# Side-chain swaps in a minibinder against arginine decarboxylase

The target is arginine decarboxylase from Thermofilaceae.

Target sequence: MLLPKKYFVTKGKGLSNVSPLMAFNNALREAGIHQLNLVPVSSILPPEVEEESPRRLPAGSIAFVVMSEKRAKGPARISTGISWARGKPHGYVIEFHDGNSSAETSSNLSAMWSEIRLRDVLELEEPRYLVEELEIPPGYYGSVVVALVFSDYSFL

Starting binder sequence: QRRRRSVAELLAEMLGVKLASADDDAALDESLARDPEFLRAIRSYLEDTGELGSPETRRDLARLRRSRIGGRVPAFFDALFAELDR

Backbone model:
Amino acid sequence: MLLPKKYFVTKGKGLSNVSPLMAFNNALREAGIHQLNLVPVSSILPPEVEEESPRRLPAGSIAFVVMSEKRAKGPARISTGISWARGKPHGYVIEFHDGNSSAETSSNLSAMWSEIRLRDVLELEEPRYLVEELEIPPGYYGSVVVALVFSDYSFL
Amino acid sequence: QRRRRSVAELLAEMLGVKLASADDDAALDESLARDPEFLRAIRSYLEDTGELGSPETRRDLARLRRSRIGGRVPAFFDALFAELDR
């Protein structure tokens, strides 16, 4: 059984006049995680997990990730984001995928925290936010991504 | 040192965002009014904070109920006050 010990948070945005997949790949390249085999996980942060600065993990590494992303064809403004808080007995990573501006994304994430605090009894640190936004010109595909990447593990 | 936000502040933020993105206020209102786990969770929040019997808390919730936000979700507030009065 794997227990994450460290994570970093990163973001990226990308455009392509060729395809949506190329725009997404360009967003992953900017985030520095396009070289990974990303495995999505749910929203729980271990109570003892440590944040580190973004770093390049070896190509082909299997990395567990909480990823928020949005894609669109222009003209459009798109936004996506995550927010995270460590806590007891555990923390959360929450996502808002389908934003149209940074302000909308941030407001939705903040409102989700208000609902979590009403629904659950947790001791949480002040939540931190990371939001990406992109204005997509006509004739282009665009992608935004924000990811919390678990970068170190212990085996139990 | 952390400062707890009041239940009225948390509800106002949550409802404000949900209403801003809702296609139909009446559908959102009904969905919230018919969510017994959420209604009980709010009661439990007030019990855990020692605020369930607080006149200030009831006044703040009544004020929110009468606000522009509260006026858009009347069935939710009817259900909430019924839950808090149990």

Every structure and outcome described here is a prediction, and none rests on a binding experiment.

## Design 1: F38W

Phe38, in helix 3 of the binder, rests against the target's Leu118 and Arg119. Swapping it for tryptophan is predicted to be deleterious, and the starting sequence remains the running best.

The variant cannot be placed on the target with confidence, so there are no new contacts to inspect. The larger ring may be hard to accommodate among the side chains of this particular sequence.

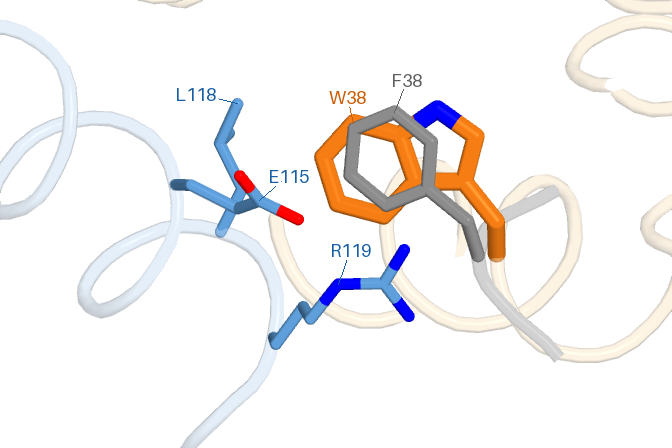
F38W beside target Glu115, Leu118 and Arg119, with the old side chain in gray, the new one in orange and the target's residues in blue. In every panel, a dashed line is a polar contact in that particular model; the text goes by what most predictions agree on, which may be fewer bonds.

## Design 2: M14I

In binder helix 1, Met14 lies against the target's Glu115. With isoleucine in its place, the design is predicted to bind better and becomes the running best.

Ile14 touches target Ser114 as well as Glu115. Elsewhere, binder Arg5 gains a hydrogen bond to Ser114, while binder Leu11 loses its contact with target Leu118 and binder Asp35 its salt bridge to target Arg119. A compact, branched side chain probably fits this part of the target helix more snugly than flexible methionine does.

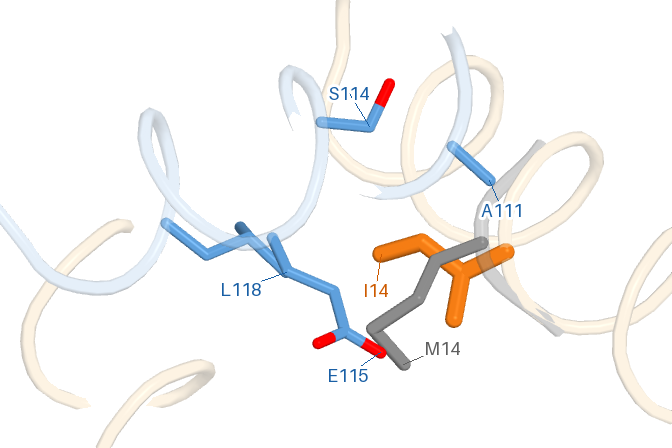
M14I with target Ala111, Ser114, Glu115 and Leu118.

## Design 3: L10M and I14V

Binder Leu10, which touches target Ser114 and Leu118, becomes methionine, and Ile14, which touches Ser114 and Glu115, becomes valine. The result is a poorer predicted binder, and neither swap is kept.

Both new residues retain the old partners. The binder's Asp35 regains its salt bridge, and its Val17 loses a contact with target Ser107. These small shifts do not explain the outcome, though a more flexible side chain beside a smaller one might pack less firmly.

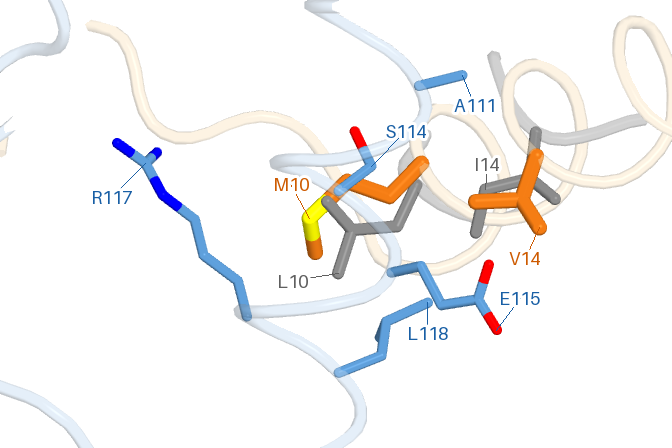
L10M and I14V with target Ala111, Ser114, Glu115, Arg117 and Leu118.

## Design 4: V17I and E37G

Isoleucine replaces binder Val17, which sits against target Ser107, Asn108 and Ala111, and glycine replaces Glu37, which only grazes target Arg119. Together the swaps are predicted to be severely damaging, so the running best stands.

No reliable bound arrangement emerges. An extra carbon at position 17 could crowd the target, and glycine could destabilize helix 3, but the two effects cannot be separated.

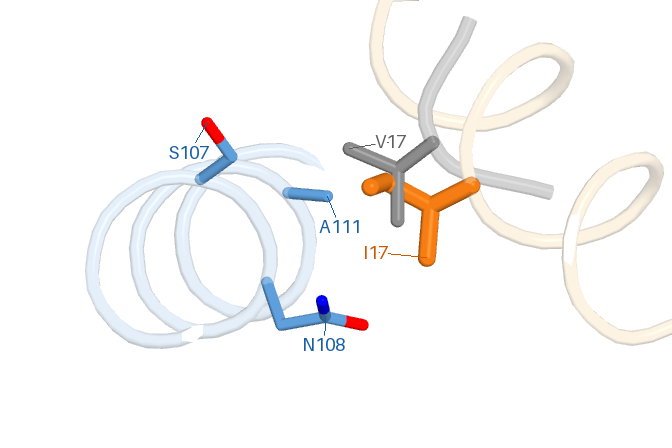
V17I with target Ser107, Asn108 and Ala111.

## Design 5: R2K and R5L

In the binder's N-terminal loop, Arg2 forms a salt bridge with target Glu126, and Arg5 hydrogen-bonds to target Ser114. With lysine at position 2 and leucine at position 5, the design is predicted to bind worse and is set aside.

Neither new residue keeps a steady hold on the target. Lysine preserves the charge but has a shorter reach, and leucine's side chain cannot form hydrogen bonds, so either swap could account for the decline.

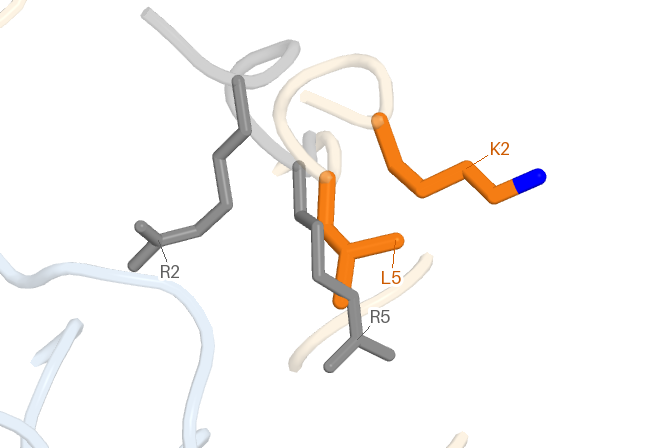
R2K and R5L, with the old binder overlaid on the new pose and no target residue near enough to draw.

## Design 6: E13R and F38Y

Binder Glu13, in helix 1, hydrogen-bonds to target Ser110 and Ser114 and lies against Ser110 and Ala111. Here it becomes arginine, while Phe38, now only brushing target Leu118 and Arg119, becomes tyrosine. The pair is predicted to be strongly deleterious and is dropped.

The modelled complex is too uncertain to read. Replacing a carboxylate that accepts hydrogen bonds from two serines with a long, positive donor is a plausible cause, although tyrosine's added hydroxyl may contribute.

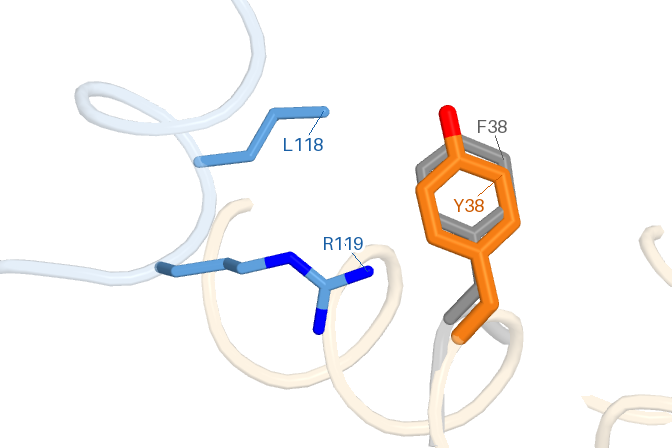
F38Y overlaid on the earlier design's pose, with target Leu118 and Arg119.

## Design 7: D48R

Asp48, in binder helix 3, makes only glancing contact with target Val121. A swap to arginine is predicted to be beneficial, and the running best now carries M14I and D48R.

Arg48 lies against Val121 and hydrogen-bonds to the backbone of target Arg117 and Leu118. These two residues sit near the end of a helix, where carbonyl oxygens often lack partners. Arginine likely helps because it has the length and the donor groups to reach them, which aspartate lacks.

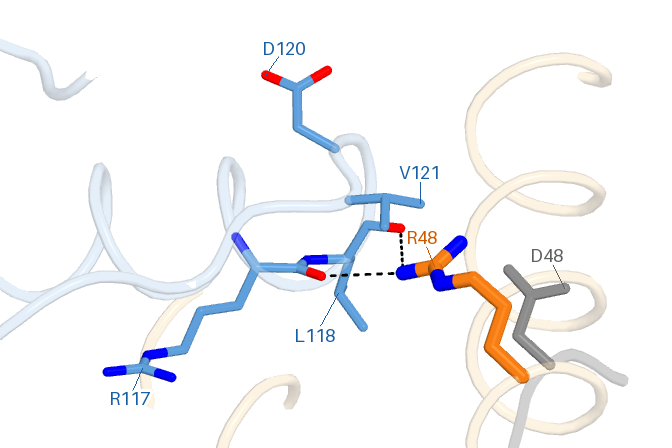
D48R with target Arg117, Leu118, Asp120 and Val121.

## Design 8: E13N and I14Y

Asparagine replaces binder Glu13, the partner of target Ser110 and Ser114, and tyrosine replaces Ile14, which now touches target Ser114, Glu115 and Leu118. This combination is predicted to bind worse than the running best and is not retained.

Asn13 still bonds to both serines and adds a bond to the Ser110 backbone. Tyr14 meets target Ala111 and Glu115 but leaves Ser114 and Leu118. Among the binder's other residues, Arg5 abandons Ser114, takes over the Glu126 salt bridge from Arg2 and approaches the like-charged target Arg117. Binder Arg48 loses its bond to Arg117, and Asp35 regains its salt bridge. The bulky ring may be shifting the interface, but the loss of charge at position 13 could also matter.

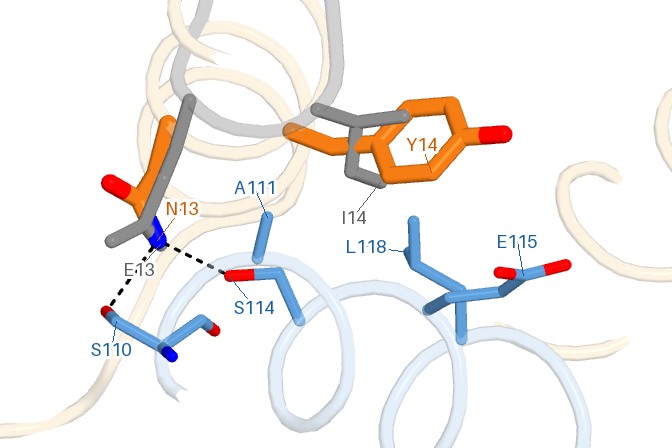
E13N and I14Y with target Ser110, Ala111, Ser114, Glu115 and Leu118.

## Design 9: E37W and R48A

Binder Glu37, at the fringe of target Arg119, becomes tryptophan. Binder Arg48, which bonds to the target backbone and touches Val121, becomes alanine. The design is a far poorer predicted binder, and the running best is unchanged.

Neither new side chain makes lasting contact with the target, and the binder's Arg2 and Arg5 lose their links to Glu126 and Ser114. Removing the arginine that helped in design 7 is a likely cause, though a cost from Trp37 cannot be excluded.

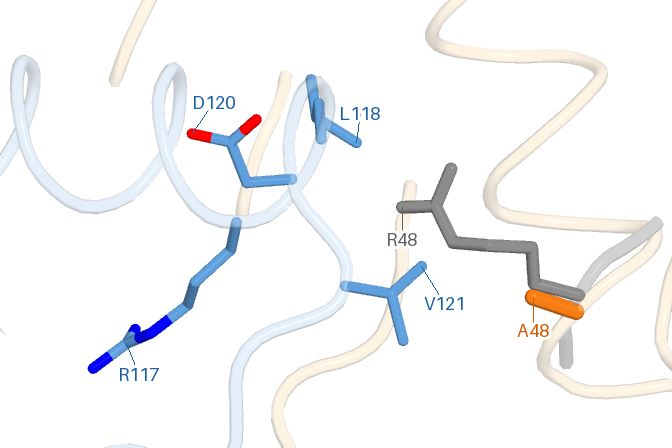
R48A with target Arg117, Leu118, Asp120 and Val121.

## Design 10: Y45W

Tyr45, in binder helix 3, leans on the target's Arg117 and Leu118. Tryptophan here is predicted to be deleterious, so tyrosine stays.

Trp45 touches the same two residues, and binder Ala41 gains a contact with target Arg119. The contacts do not account for the decline; the larger ring may simply match this surface less well.

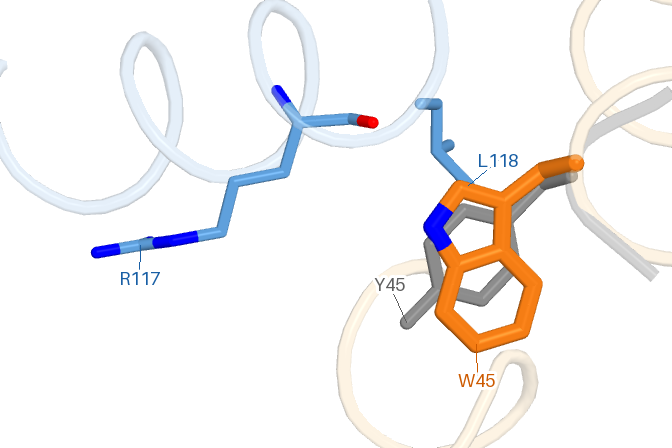
Y45W with target Arg117 and Leu118.

## Design 11: E13V

Binder Glu13, which bonds to target Ser110 and Ser114 and touches Ala111, is swapped for valine. The change is predicted to be highly damaging and is discarded.

The variant finds no dependable position on the target. Because this swap stands alone, it points directly to position 13. Valine cannot hydrogen-bond to the serine hydroxyls and favors helices less than glutamate does, and both properties may count against it.

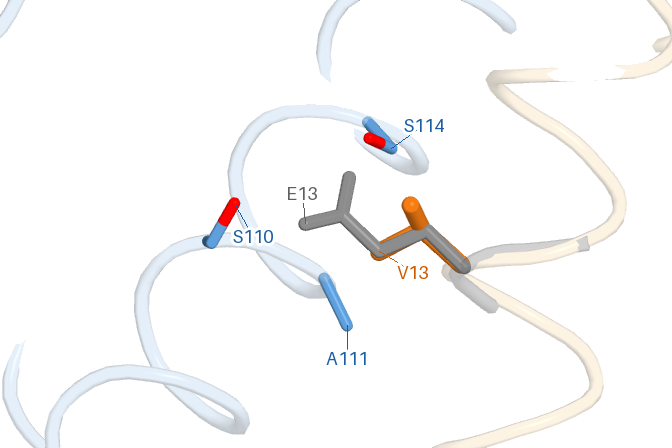
E13V overlaid on the earlier design's pose, with target Ser110, Ala111 and Ser114.

## Design 12: R5K and K18L

Lysine replaces binder Arg5, which hydrogen-bonds to target Ser114, and leucine replaces Lys18 of helix 1, which lightly touches target Glu115. The design is predicted to bind worse, and both original residues stay.

Lys5 only skims target Ser110 and Ser114, and Leu18 has no stable contact. The decline may reflect the lost hydrogen bond, the removal of a positive charge near Glu115, or both.

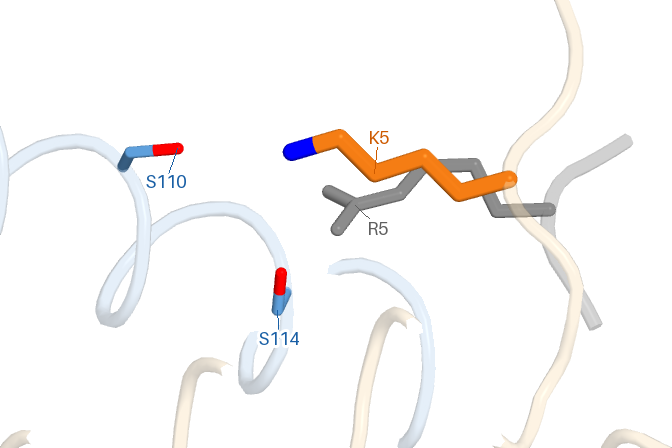
R5K with target Ser110 and Ser114.

## Design 13: I14V

Binder Ile14, in contact with target Ser114, Glu115 and Leu118, is shortened to valine, this time with no accompanying swap. The change is predicted to be roughly neutral, and the running best keeps isoleucine.

Val14 holds Ser114 and Glu115 but no longer reaches Leu118. The binder's Asp35 and Phe38 gain contacts with target Arg119, while its Val17 leaves Ser107, its Arg48 loses the bond to Leu118, and its Arg5 nears the positive Arg117. A compact, branched shape seems sufficient at position 14. This suggests that the decline in design 3 comes from L10M or from the pairing, although that design also lacks Arg48.

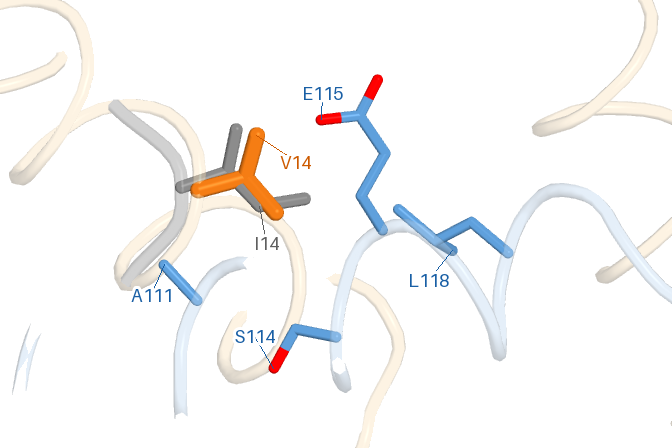
I14V with target Ala111, Ser114, Glu115 and Leu118.

## Design 14: V17N and F38S

Binder Val17, against target Ser107, Asn108 and Ala111, becomes asparagine, and binder Phe38, against Leu118, becomes serine. A much poorer predicted binder results, and neither swap is carried forward.

Its placement on the target is unresolved. Each swap turns a nonpolar contact residue into a polar one, which probably weakens packing, but the share due to each is unknown.

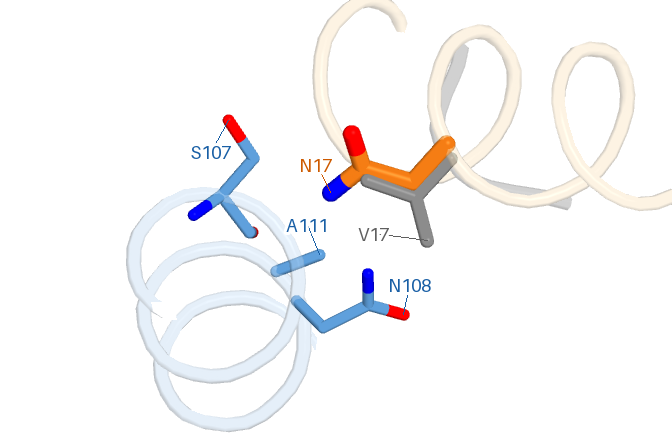
V17N overlaid on the earlier design's pose, with target Ser107, Asn108 and Ala111.

## Design 15: F38W and S44R

In binder helix 3, Phe38, which touches target Leu118, becomes tryptophan, and Ser44, which has no steady target contact, becomes arginine. The pair is predicted to be advantageous and joins M14I and D48R in the running best.

Trp38 spans target Glu115, Leu118 and Arg119, and binder Ala41 also meets Arg119, whereas Arg44 finds no regular partner on the target. The binder's Arg2 loses its salt bridge, its Arg48 loses the bond to Leu118, and its Arg5 sits near target Arg117.

The broader reach of tryptophan is an attractive explanation, yet F38W alone is predicted to be deleterious in design 1. The swaps retained since then may make room for the ring, or Arg44 may help indirectly. Neither of the new swaps can take the credit alone.

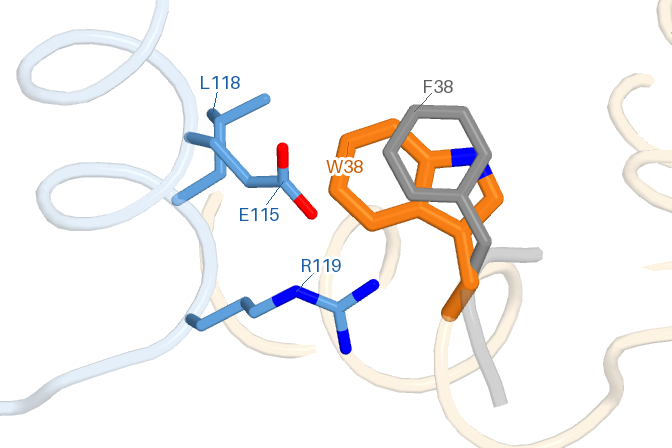
F38W with target Glu115, Leu118 and Arg119.

## Design 16: L11E and E13L

In binder helix 1, glutamate replaces Leu11, which touches target Leu118, and leucine replaces Glu13, which bonds to target Ser110 and Ser114. The exchange is predicted to be strongly deleterious, leaving the running best in place.

No trustworthy complex is obtained. Although the overall composition is unchanged, the old pose would put a charge against nonpolar Leu118 and a hydrocarbon against the serine hydroxyls. Either mismatch could be responsible.

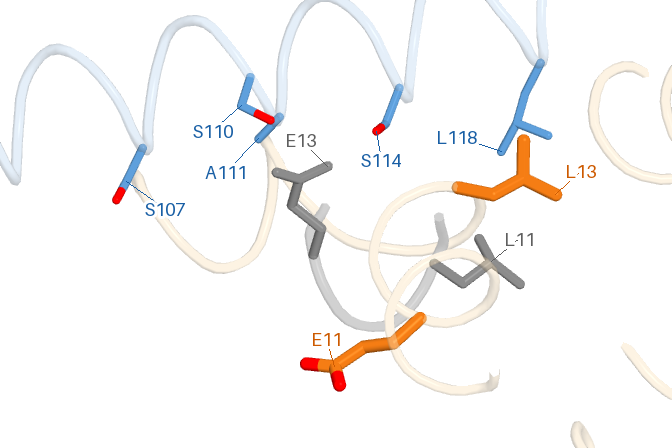
L11E and E13L overlaid on the earlier design's pose, with target Ser107, Ser110, Ala111, Ser114 and Leu118.

## Design 17: I14M

Binder Ile14, resting on target Ser114 and Glu115, returns to methionine. This design is predicted to bind far worse, so isoleucine is kept.

Met14 touches only Glu115, and binder Arg5 loses its hydrogen bond to Ser114. The result mirrors design 2 and supports the inference that a compact side chain at position 14 helps the binder settle around Ser114.

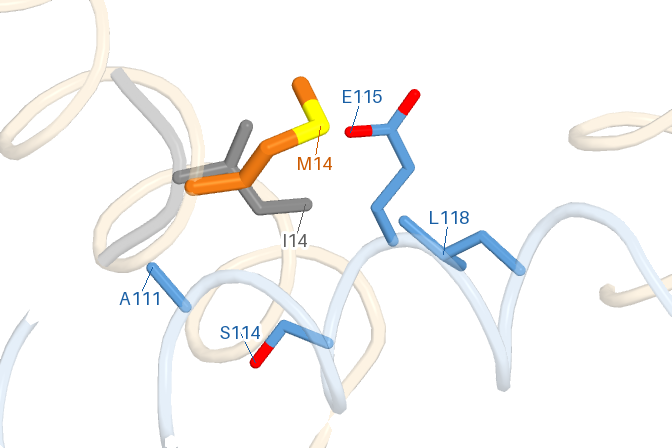
I14M with target Ala111, Ser114, Glu115 and Leu118.

## The design with M14I, F38W, S44R and D48R

Design 15 is the best of the series and a far better predicted binder than the starting sequence. Its interface is modelled with confidence.

Final binder sequence: QRRRRSVAELLAEILGVKLASADDDAALDESLARDPEWLRAIRRYLERTGELGSPETRRDLARLRRSRIGGRVPAFFDALFAELDR

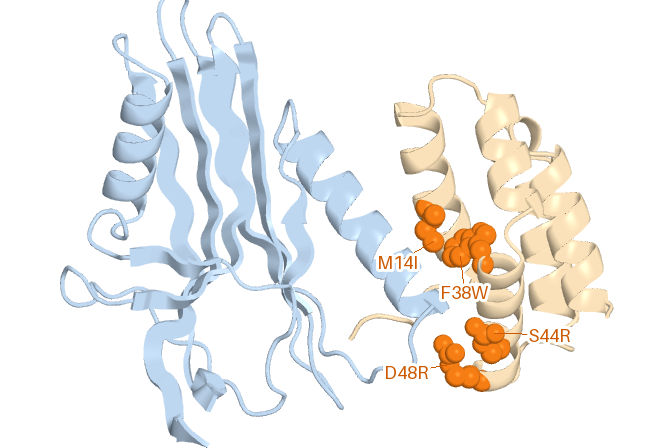
The whole final complex, with the target in pale blue, the binder in pale orange and the side chains of M14I, F38W, S44R and D48R as orange spheres.

## What this target wants from a binder

The predictions favor a binder that lays two helices along the target helix running from Ser107 to Arg119 and reaches Val121 in the following loop. On binder helix 1, they favor glutamate at position 13 to bond with target Ser110 and Ser114, and a compact, branched residue at position 14, either isoleucine or valine. Binder Val17 covers target Asn108 and Ala111, while the binder's Lys18 and loop residue Arg5 supply polar links to Glu115 and Ser114, respectively. Support for these last three comes only from paired swaps.

Target Leu118 is the nonpolar center of the site, surrounded by the binder's Leu10, Leu11, Trp38 and Tyr45. Tryptophan at position 38 is favored only in the company of the other retained swaps. At position 48 the predictions favor arginine, which reaches Val121, although its bonds to the target backbone vary among models and are not a steady feature of the final one.

The clearest things to avoid are valine at position 13, methionine at 14 and tryptophan at 45. Paired swaps also argue, less directly, against other replacements of Glu13, against polar residues at positions 11, 17 and 38, and against shortening Arg5 or Arg48.